# Tuning a helical minibinder against a sigma-70 region 2 domain

The target, an RNA polymerase sigma-70 region 2 domain-containing protein from Candidatus Shapirobacteria: MTISKQIPNNKLQNTISDEEIIKMVVAGDEEKYGKIISRYEKRLKGFIKKLIGNNLEVDDIVEDSLILAYQNLRGFDAKQQFSSWILRIAHNKTVDYIKKKKPKLVGDDEITNYELRMKTKV

The starting design, a 68-residue minibinder: QSERIRRKIRRLRRALRDIRRRARRGRRDEARLEAQRAYLDARRDGDDPEDVAALARELLIEAIRLLQ

This is the structural model for those sequences.
């Protein structure tokens, strides 16, 4: 049985919703962001692993994504799903990490400049 | 590997105490960077038990609190 009548990315009906947590955090209750970290840490890790494989950089990107999401919580539009929003941040951070991973001393392999244009629009 | 995990938990708890002490002394940037580094140390192997995950979460919250 794979049909889900529940919203797939939430435990919201029996717990505080993502949107309610975000309201508390924006109002100054920083500790409540721990609930977002707990909800998304593994999901972000799995998502990033699909993009770059299993290595130490995955945890760096998870950390960067959670921090950047916090810093931009005021920009989150509550009409959209928070899950989609934070995964987009993780995608963009993953792209950034891939581009910084190039250790070319000649410094001439900047080829994928098109992904840089996307991270500030979302 | 329960002995490795117990040592890791003790290390992380000490780090959290040191981070909070440094923050109280006004060294917020240093404390934040240490919290971020300790978070990565906590998550390094990826299959840690819930006690380690909880400490990792506390460390990241400290880093976030110190951003402001």

The site lay across the target's helices, where a hydrophobic patch of Tyr33, Ile37, Leu66, Ile67 and Tyr70 was flanked by acids: Glu30 and Glu31 on one side, and Glu41, Asp59, Asp60 and Glu63 on the other. The binder's helix 3 covered the patch and reached the first group of acids, while helix 2 faced the second.

All structures and binding outcomes here are computed predictions, and none comes from an assay. Each round mutated the best binder so far, called the template.

## Helix 3 and the neighboring loop

The first round tried Ile64→Ala, and the predicted verdict on binding was steady. Isoleucine had rested against the target's Tyr33 and Tyr70; alanine touched Tyr70 and Ile67. The binder's Leu60 and Ile61 picked up contacts, perhaps offsetting the lost bulk, while its Arg65 lost a salt bridge to target Glu31. The template stayed as it was.

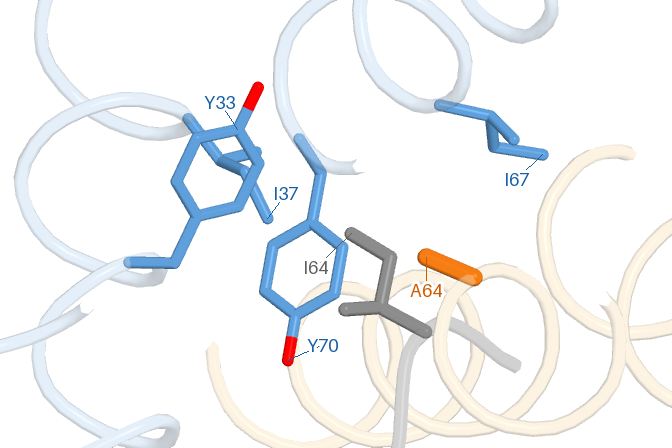
Ile64→Ala beside target Tyr33, Ile37, Ile67 and Tyr70, with the old side chain in gray, the new one in orange and target residues in blue. Only one of the repeated predictions is pictured each time, with dashes for its possible hydrogen bonds; the description keeps to bonds found in a majority of the models.

Next came Arg65→Gln, and relative to the template, predicted binding deteriorated sharply. Arginine had formed salt bridges with the target's Glu30 and Glu31, which glutamine only grazed. Glutamine is polar but uncharged, so this acidic corner probably needed a positive partner.

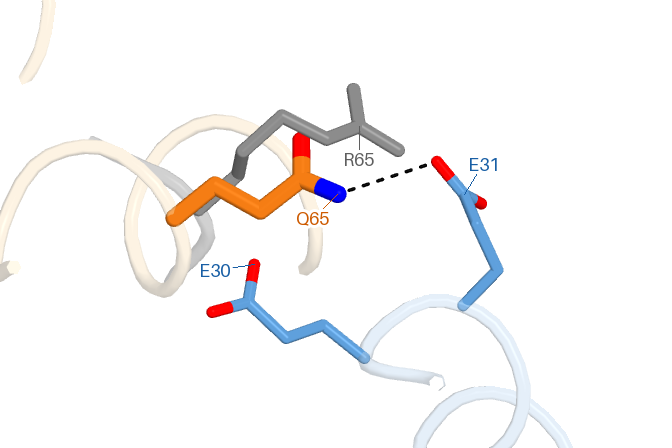
Arg65→Gln with target Glu30 and Glu31.

Following Gly46→Asp, modelled binding was enhanced. This loop glycine had hardly reached the target's Lys45, whereas aspartate formed a salt bridge with it. The new pairing apparently outweighed any repulsion from the target's nearby Asp59, and the variant became the template.

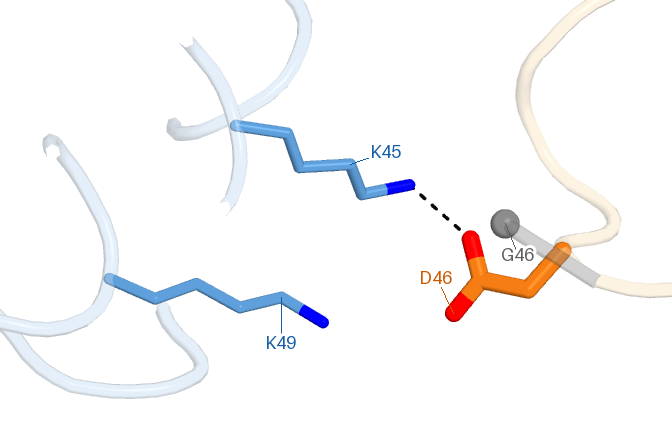
Gly46→Asp with target Lys45 and Lys49.

## Across the two contact helices

For predicted binding, Arg43→Gln/Arg57→Trp was highly detrimental. The binder's Arg43 had made a salt bridge with target Glu41, and its Arg57 had lain against target Ile37 and Ser38. The variant had no dependable bound structure. Either the lost charge pairing or the bulky indole ring could have been responsible, and the mutant was dropped.

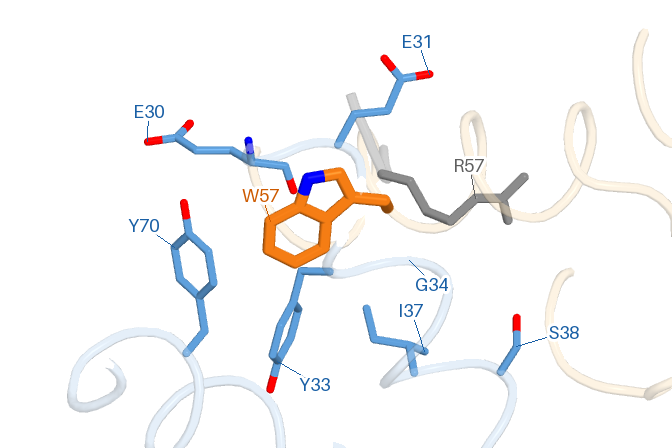
Arg57→Trp with target residues including Gly34, Ile37 and Ser38.

With Leu40→Met, the computed verdict was much worse binding. Methionine touched the same target residues as leucine: Asp59, Asp60 and Glu63. Elsewhere, binder Gln36 gained a hydrogen bond to target Glu63 but left Ile67, and binder Ile61 slipped off target Tyr33. The more flexible side chain may have seated the helices differently, though these shifts hardly explain so large a drop.

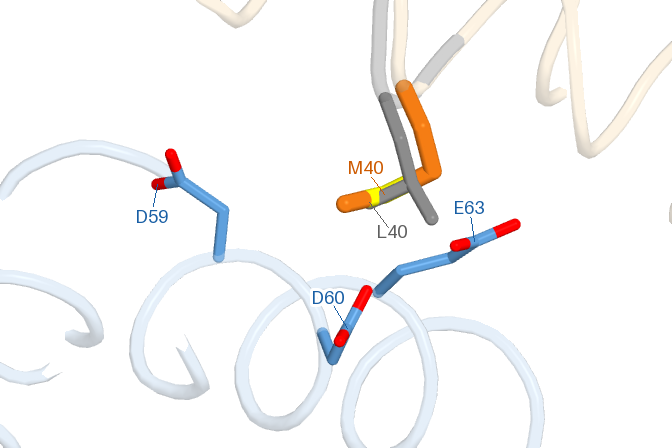
Leu40→Met with target Asp59, Asp60 and Glu63.

The next entry was Leu60→Lys/Ile64→Val, and predicted binding fell far below the template's. Binder Leu60 had nestled among the target's Ile37, Leu66 and Ile67, with binder Ile64 against Tyr33 and Tyr70. The variant could not be placed reliably. Since position 64 had tolerated alanine, burying lysine's charge in the hydrophobic patch was the likelier problem.

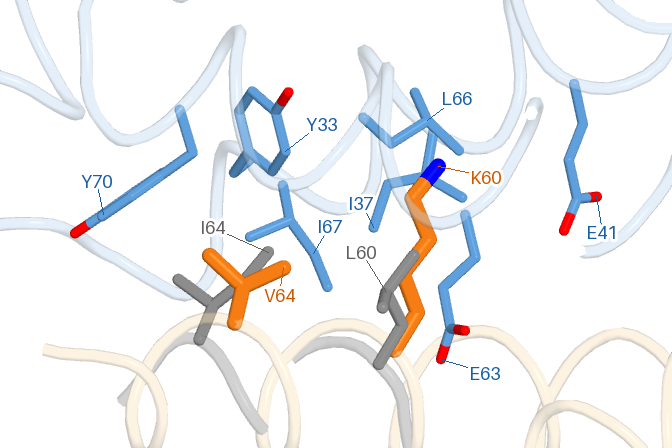
Leu60→Lys/Ile64→Val laid onto the template's pose, with target residues including Tyr33, Ile37, Leu66, Ile67 and Tyr70.

## The binder's periphery and the acidic flanks

Following Leu33→Ile/Asp51→Glu, modelled binding was essentially unaltered. Neither position held a consistent contact with the target before or after, and both swaps preserved the side chain's character. Binder Leu67 lost its contact with target Gln71 at little apparent cost. The template was retained.

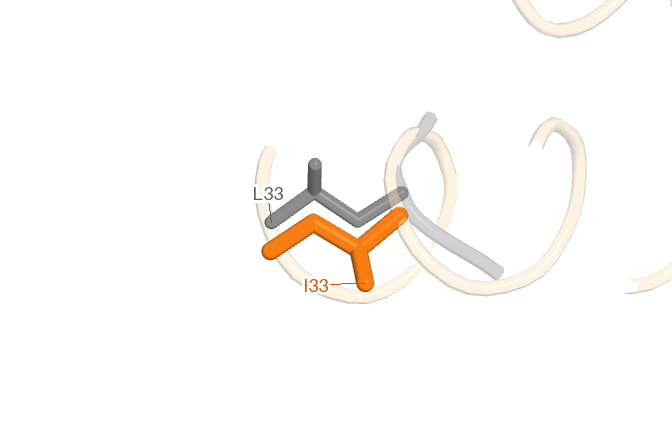
Leu33→Ile, with no target residue close enough to be drawn.

Gln36→His/Arg65→Tyr was, by prediction, very detrimental to binding. Binder Gln36 had leaned on the target's Glu63 and Ile67, and binder Arg65 had paired with Glu30 and Glu31. No convincing complex emerged. Tyrosine, like glutamine earlier, removed the positive charge at 65, making it the natural suspect, though this round could not separate the mutations.

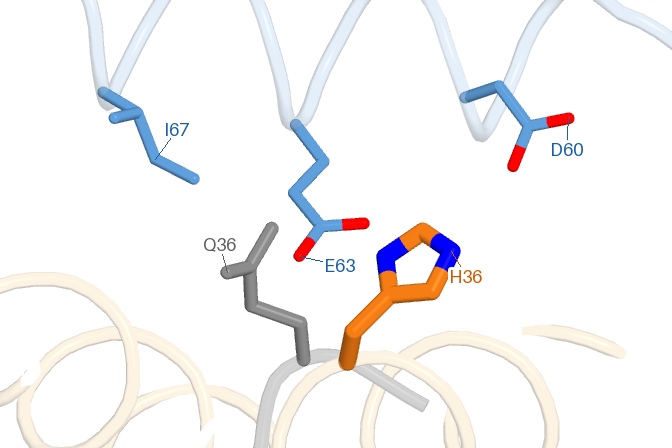
Gln36→His with target Asp60, Glu63 and Ile67.

For Glu58→Gln, the predicted verdict was no real change in binding. Neither side chain engaged the target consistently. Removing a negative charge might seem helpful against an acidic site, but this one was probably too far away to matter, and the mutation was not kept.

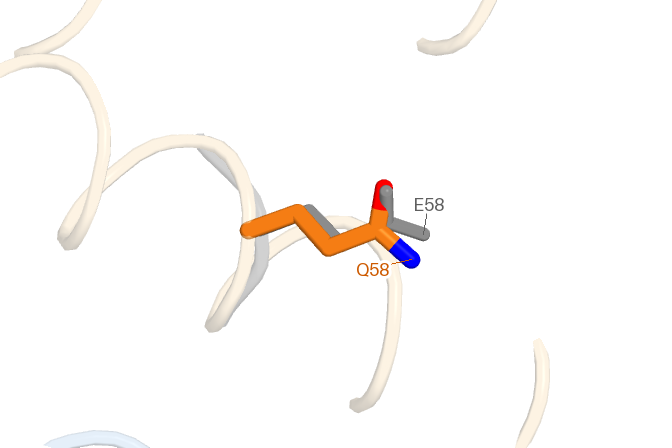
Glu58→Gln, with no target residue near enough to appear.

Then came Arg44→Ala/Arg65→Lys, and computed binding improved on the template. Position 44 only brushed the target's Asp59, as either arginine or alanine. Lysine at 65 still lay against target Glu30 and kept the salt bridge to Glu31, but lost the one to Glu30.

Elsewhere, binder Asp46 gained a salt bridge with target Lys49 and binder Leu67 met target Ile67, while binder Glu62 came close to the like-charged target Glu31. The added contacts may explain the gain, but neither mutation could be credited alone. Both entered the template.

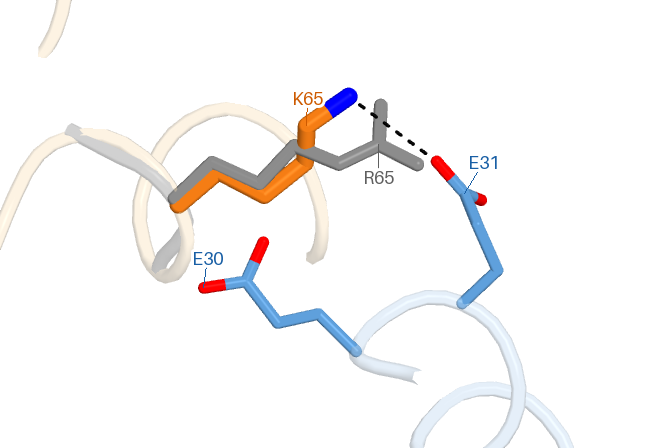
Arg65→Lys with target Glu30 and Glu31.

## In and around the hydrophobic patch

Following Arg43→Glu/Leu60→Ile, predicted binding was greatly reduced, and the binder's placement became uncertain. Glutamate put a negative charge where arginine had paired with the target's Glu41, plausibly turning attraction into repulsion. Isoleucine also reshaped the side chain that had met target Ile37, Leu66 and Ile67, so the blame could not be assigned cleanly.

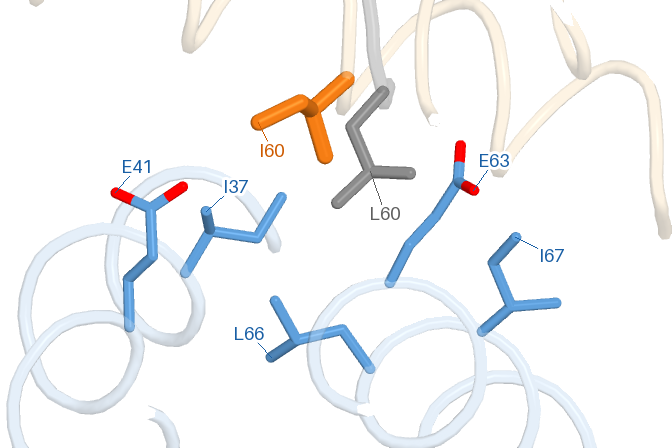
Leu60→Ile laid onto the template's pose, with target Ile37, Glu41, Glu63, Leu66 and Ile67.

For modelled binding, Ala63→Arg was strongly detrimental. Alanine had made no lasting target contact, while arginine reached the target's Ile67 and formed a salt bridge with Glu63. However, binder Gln36 lost its hold on those same residues, and binder Tyr39 stopped packing against target Glu41. The long side chain seems to have crowded helix 2 aside, a reminder that a new salt bridge can cost more than it brings.

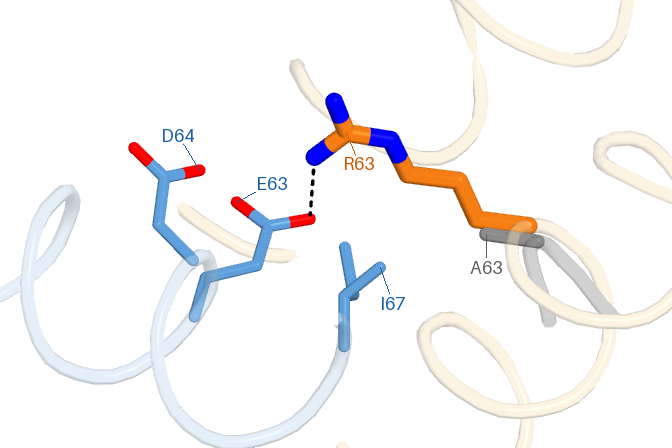
Ala63→Arg with target Glu63, Asp64 and Ile67.

The verdict on Arg43→Lys/Ile61→Gln was far weaker predicted binding, with no trustworthy arrangement of the complex. Lysine kept the charge that had paired with the target's Glu41, though with shorter reach. Glutamine put a polar amide where isoleucine had covered target Tyr33, Gly34 and Ile37. Either change could have loosened the interface.

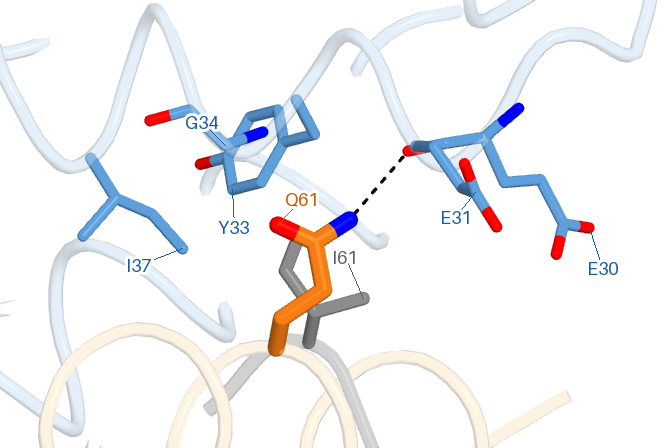
Ile61→Gln with target Glu30, Glu31, Tyr33, Gly34 and Ile37.

With Arg57→Leu/Ile61→Val, computed binding deteriorated badly against the template, and the bound geometry was again unresolved. Binder Arg57 had contacted the target's Ile37 and Ser38, next to binder Ile61 on Tyr33, Gly34 and Ile37. Both replacements were hydrophobic but smaller, so together they may have left this stretch poorly covered.

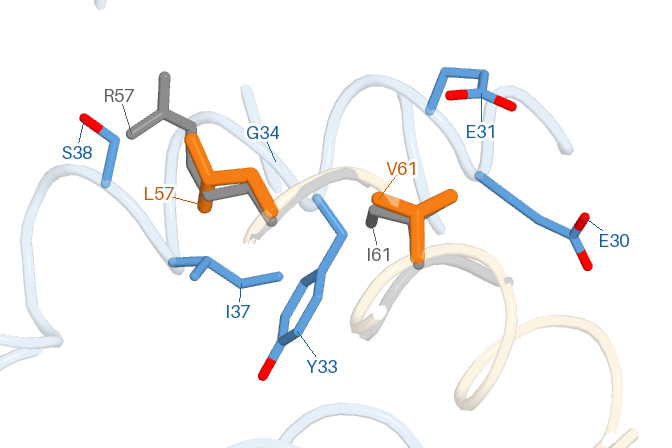
Arg57→Leu/Ile61→Val laid onto the template's pose, with target residues including Tyr33, Gly34, Ile37 and Ser38.

Following Gln36→His/Leu60→Val, predicted binding was enhanced. Where glutamine had rested on the target's Glu63 and Ile67, histidine hydrogen-bonded to Asp60 and Glu63, its ring nitrogens being suitable partners for carboxylates. Valine kept target Ile37 but gave up Leu66 and Ile67.

The surrounding contacts shifted too. Binder Ile64 reached target Ile67, binder Tyr39 moved its packing from target Glu41 to Asp59, and binder Leu40 left target Glu63. The smaller valine may have let the helices settle differently, though neither mutation was tested alone. The pair joined the template, and histidine's success here strengthened the suspicion against Arg65→Tyr earlier.

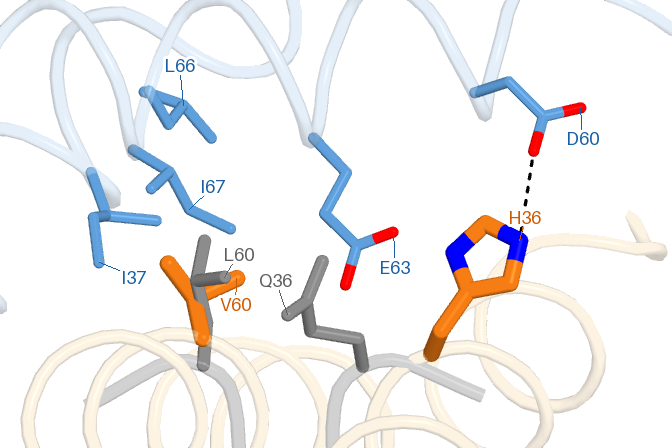
Leu60→Val/Gln36→His with target Ile37, Asp60, Glu63, Leu66 and Ile67.

## The ends of helix 3, the loop and helix 2

For expected binding, Arg57→Thr/Leu67→Ser was about neutral. Threonine kept arginine's contacts with the target's Gly34 and Ile37, losing Ser38. Serine, like leucine, only skimmed target Ile67 and Gln71. Arginine thus seemed dispensable at 57, hinting that the earlier losses there came from the particular replacements or their companion mutations. The template was left unchanged.

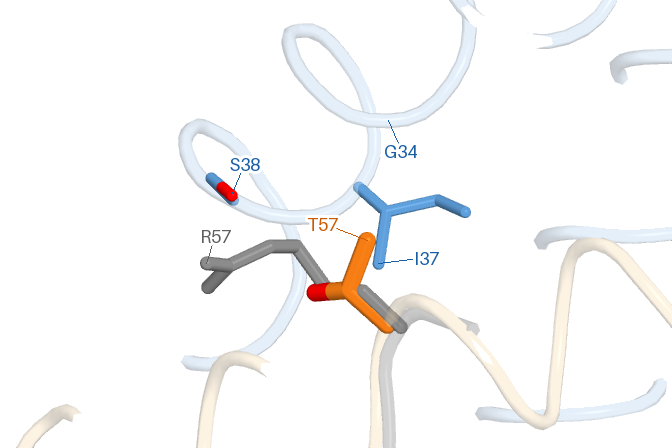
Arg57→Thr with target Gly34, Ile37 and Ser38.

For Asp45→Gly/Ala63→Arg, the modelled verdict was much poorer binding, without a credible docked structure. Binder Asp45 had held no regular target contact, and binder Ala63 had just grazed target Ile67. Arginine at 63 had already been damaging alone, so crowding was again a reasonable explanation, although glycine may also have loosened the loop.

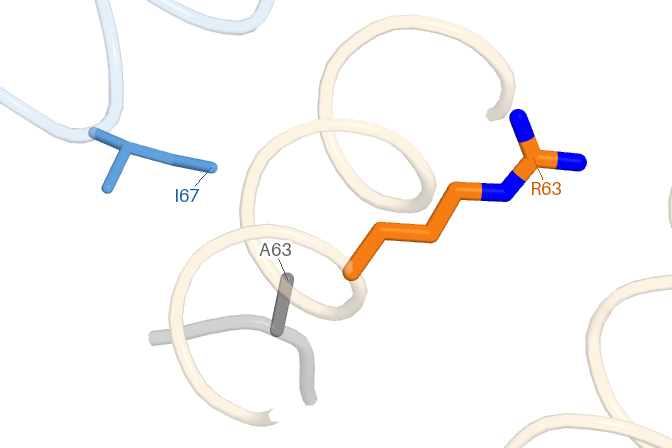
Ala63→Arg laid onto the template's pose, with target Ile67.

Next was His36→Ile/Asp46→Glu, and predicted binding fell well below the template's, leaving the binder's position in doubt. Isoleucine's side chain could not replace histidine's hydrogen bonds to the target's Asp60 and Glu63. Glutamate preserved the charge that had paired with target Lys45 but lengthened its reach. The lost hydrogen bonds were the more obvious suspect, though neither change was isolated.

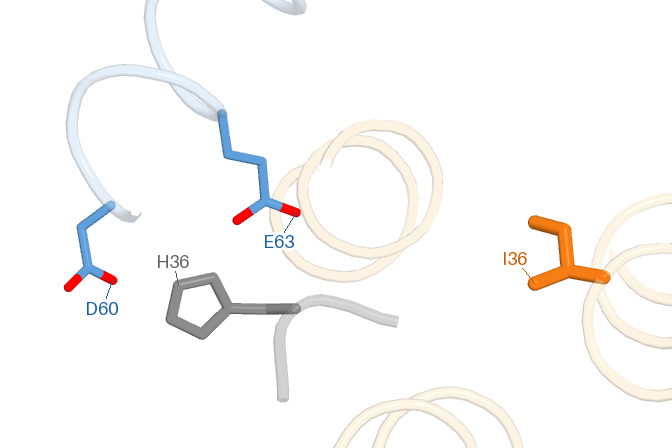
His36→Ile laid onto the template's pose, with target Asp60 and Glu63.

## The complete interface

The best design carried Gln36→His/Arg44→Ala/Gly46→Asp/Leu60→Val/Arg65→Lys. It was predicted to bind far better than the starting design, with a confidently modelled interface.

Its sequence: QSERIRRKIRRLRRALRDIRRRARRGRRDEARLEAHRAYLDARADDDDPEDVAALARELVIEAIKLLQ

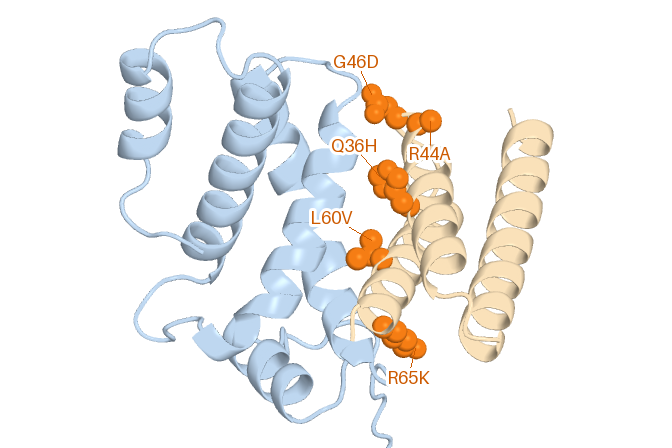
The whole final complex, with the target in pale blue, the binder in pale orange and side chains that differ from the start as orange spheres.

## What this target wants from a binder

The predictions favored a hydrophobic center on helix 3, with binder Val60, Ile61 and Ile64 covering the target's Tyr33, Ile37, Ile67 and Tyr70. More bulk was not always needed: position 64 tolerated alanine, and valine served at 60 alongside His36. Beside them, position 57 accepted arginine or, in a paired change, threonine.

Around that center, the predictions favored complementary polar partners: binder Lys65 or Arg65 for target Glu30 and Glu31, binder Asp46 for target Lys45, and binder His36 for target Asp60 and Glu63. On helix 2, Tyr39 and Arg43 held the target's Glu41, and Leu40 sat against its Asp59 and Asp60. Tyr39 was never varied, and every replacement of Arg43 fared badly, though always with a second mutation.

The clearest things to avoid, on these predictions, were an uncharged residue at binder position 65, methionine at 40 and arginine at 63. Paired mutations also argued, less directly, against polar or charged side chains at 60 and 61 and a hydrophobic one at 36.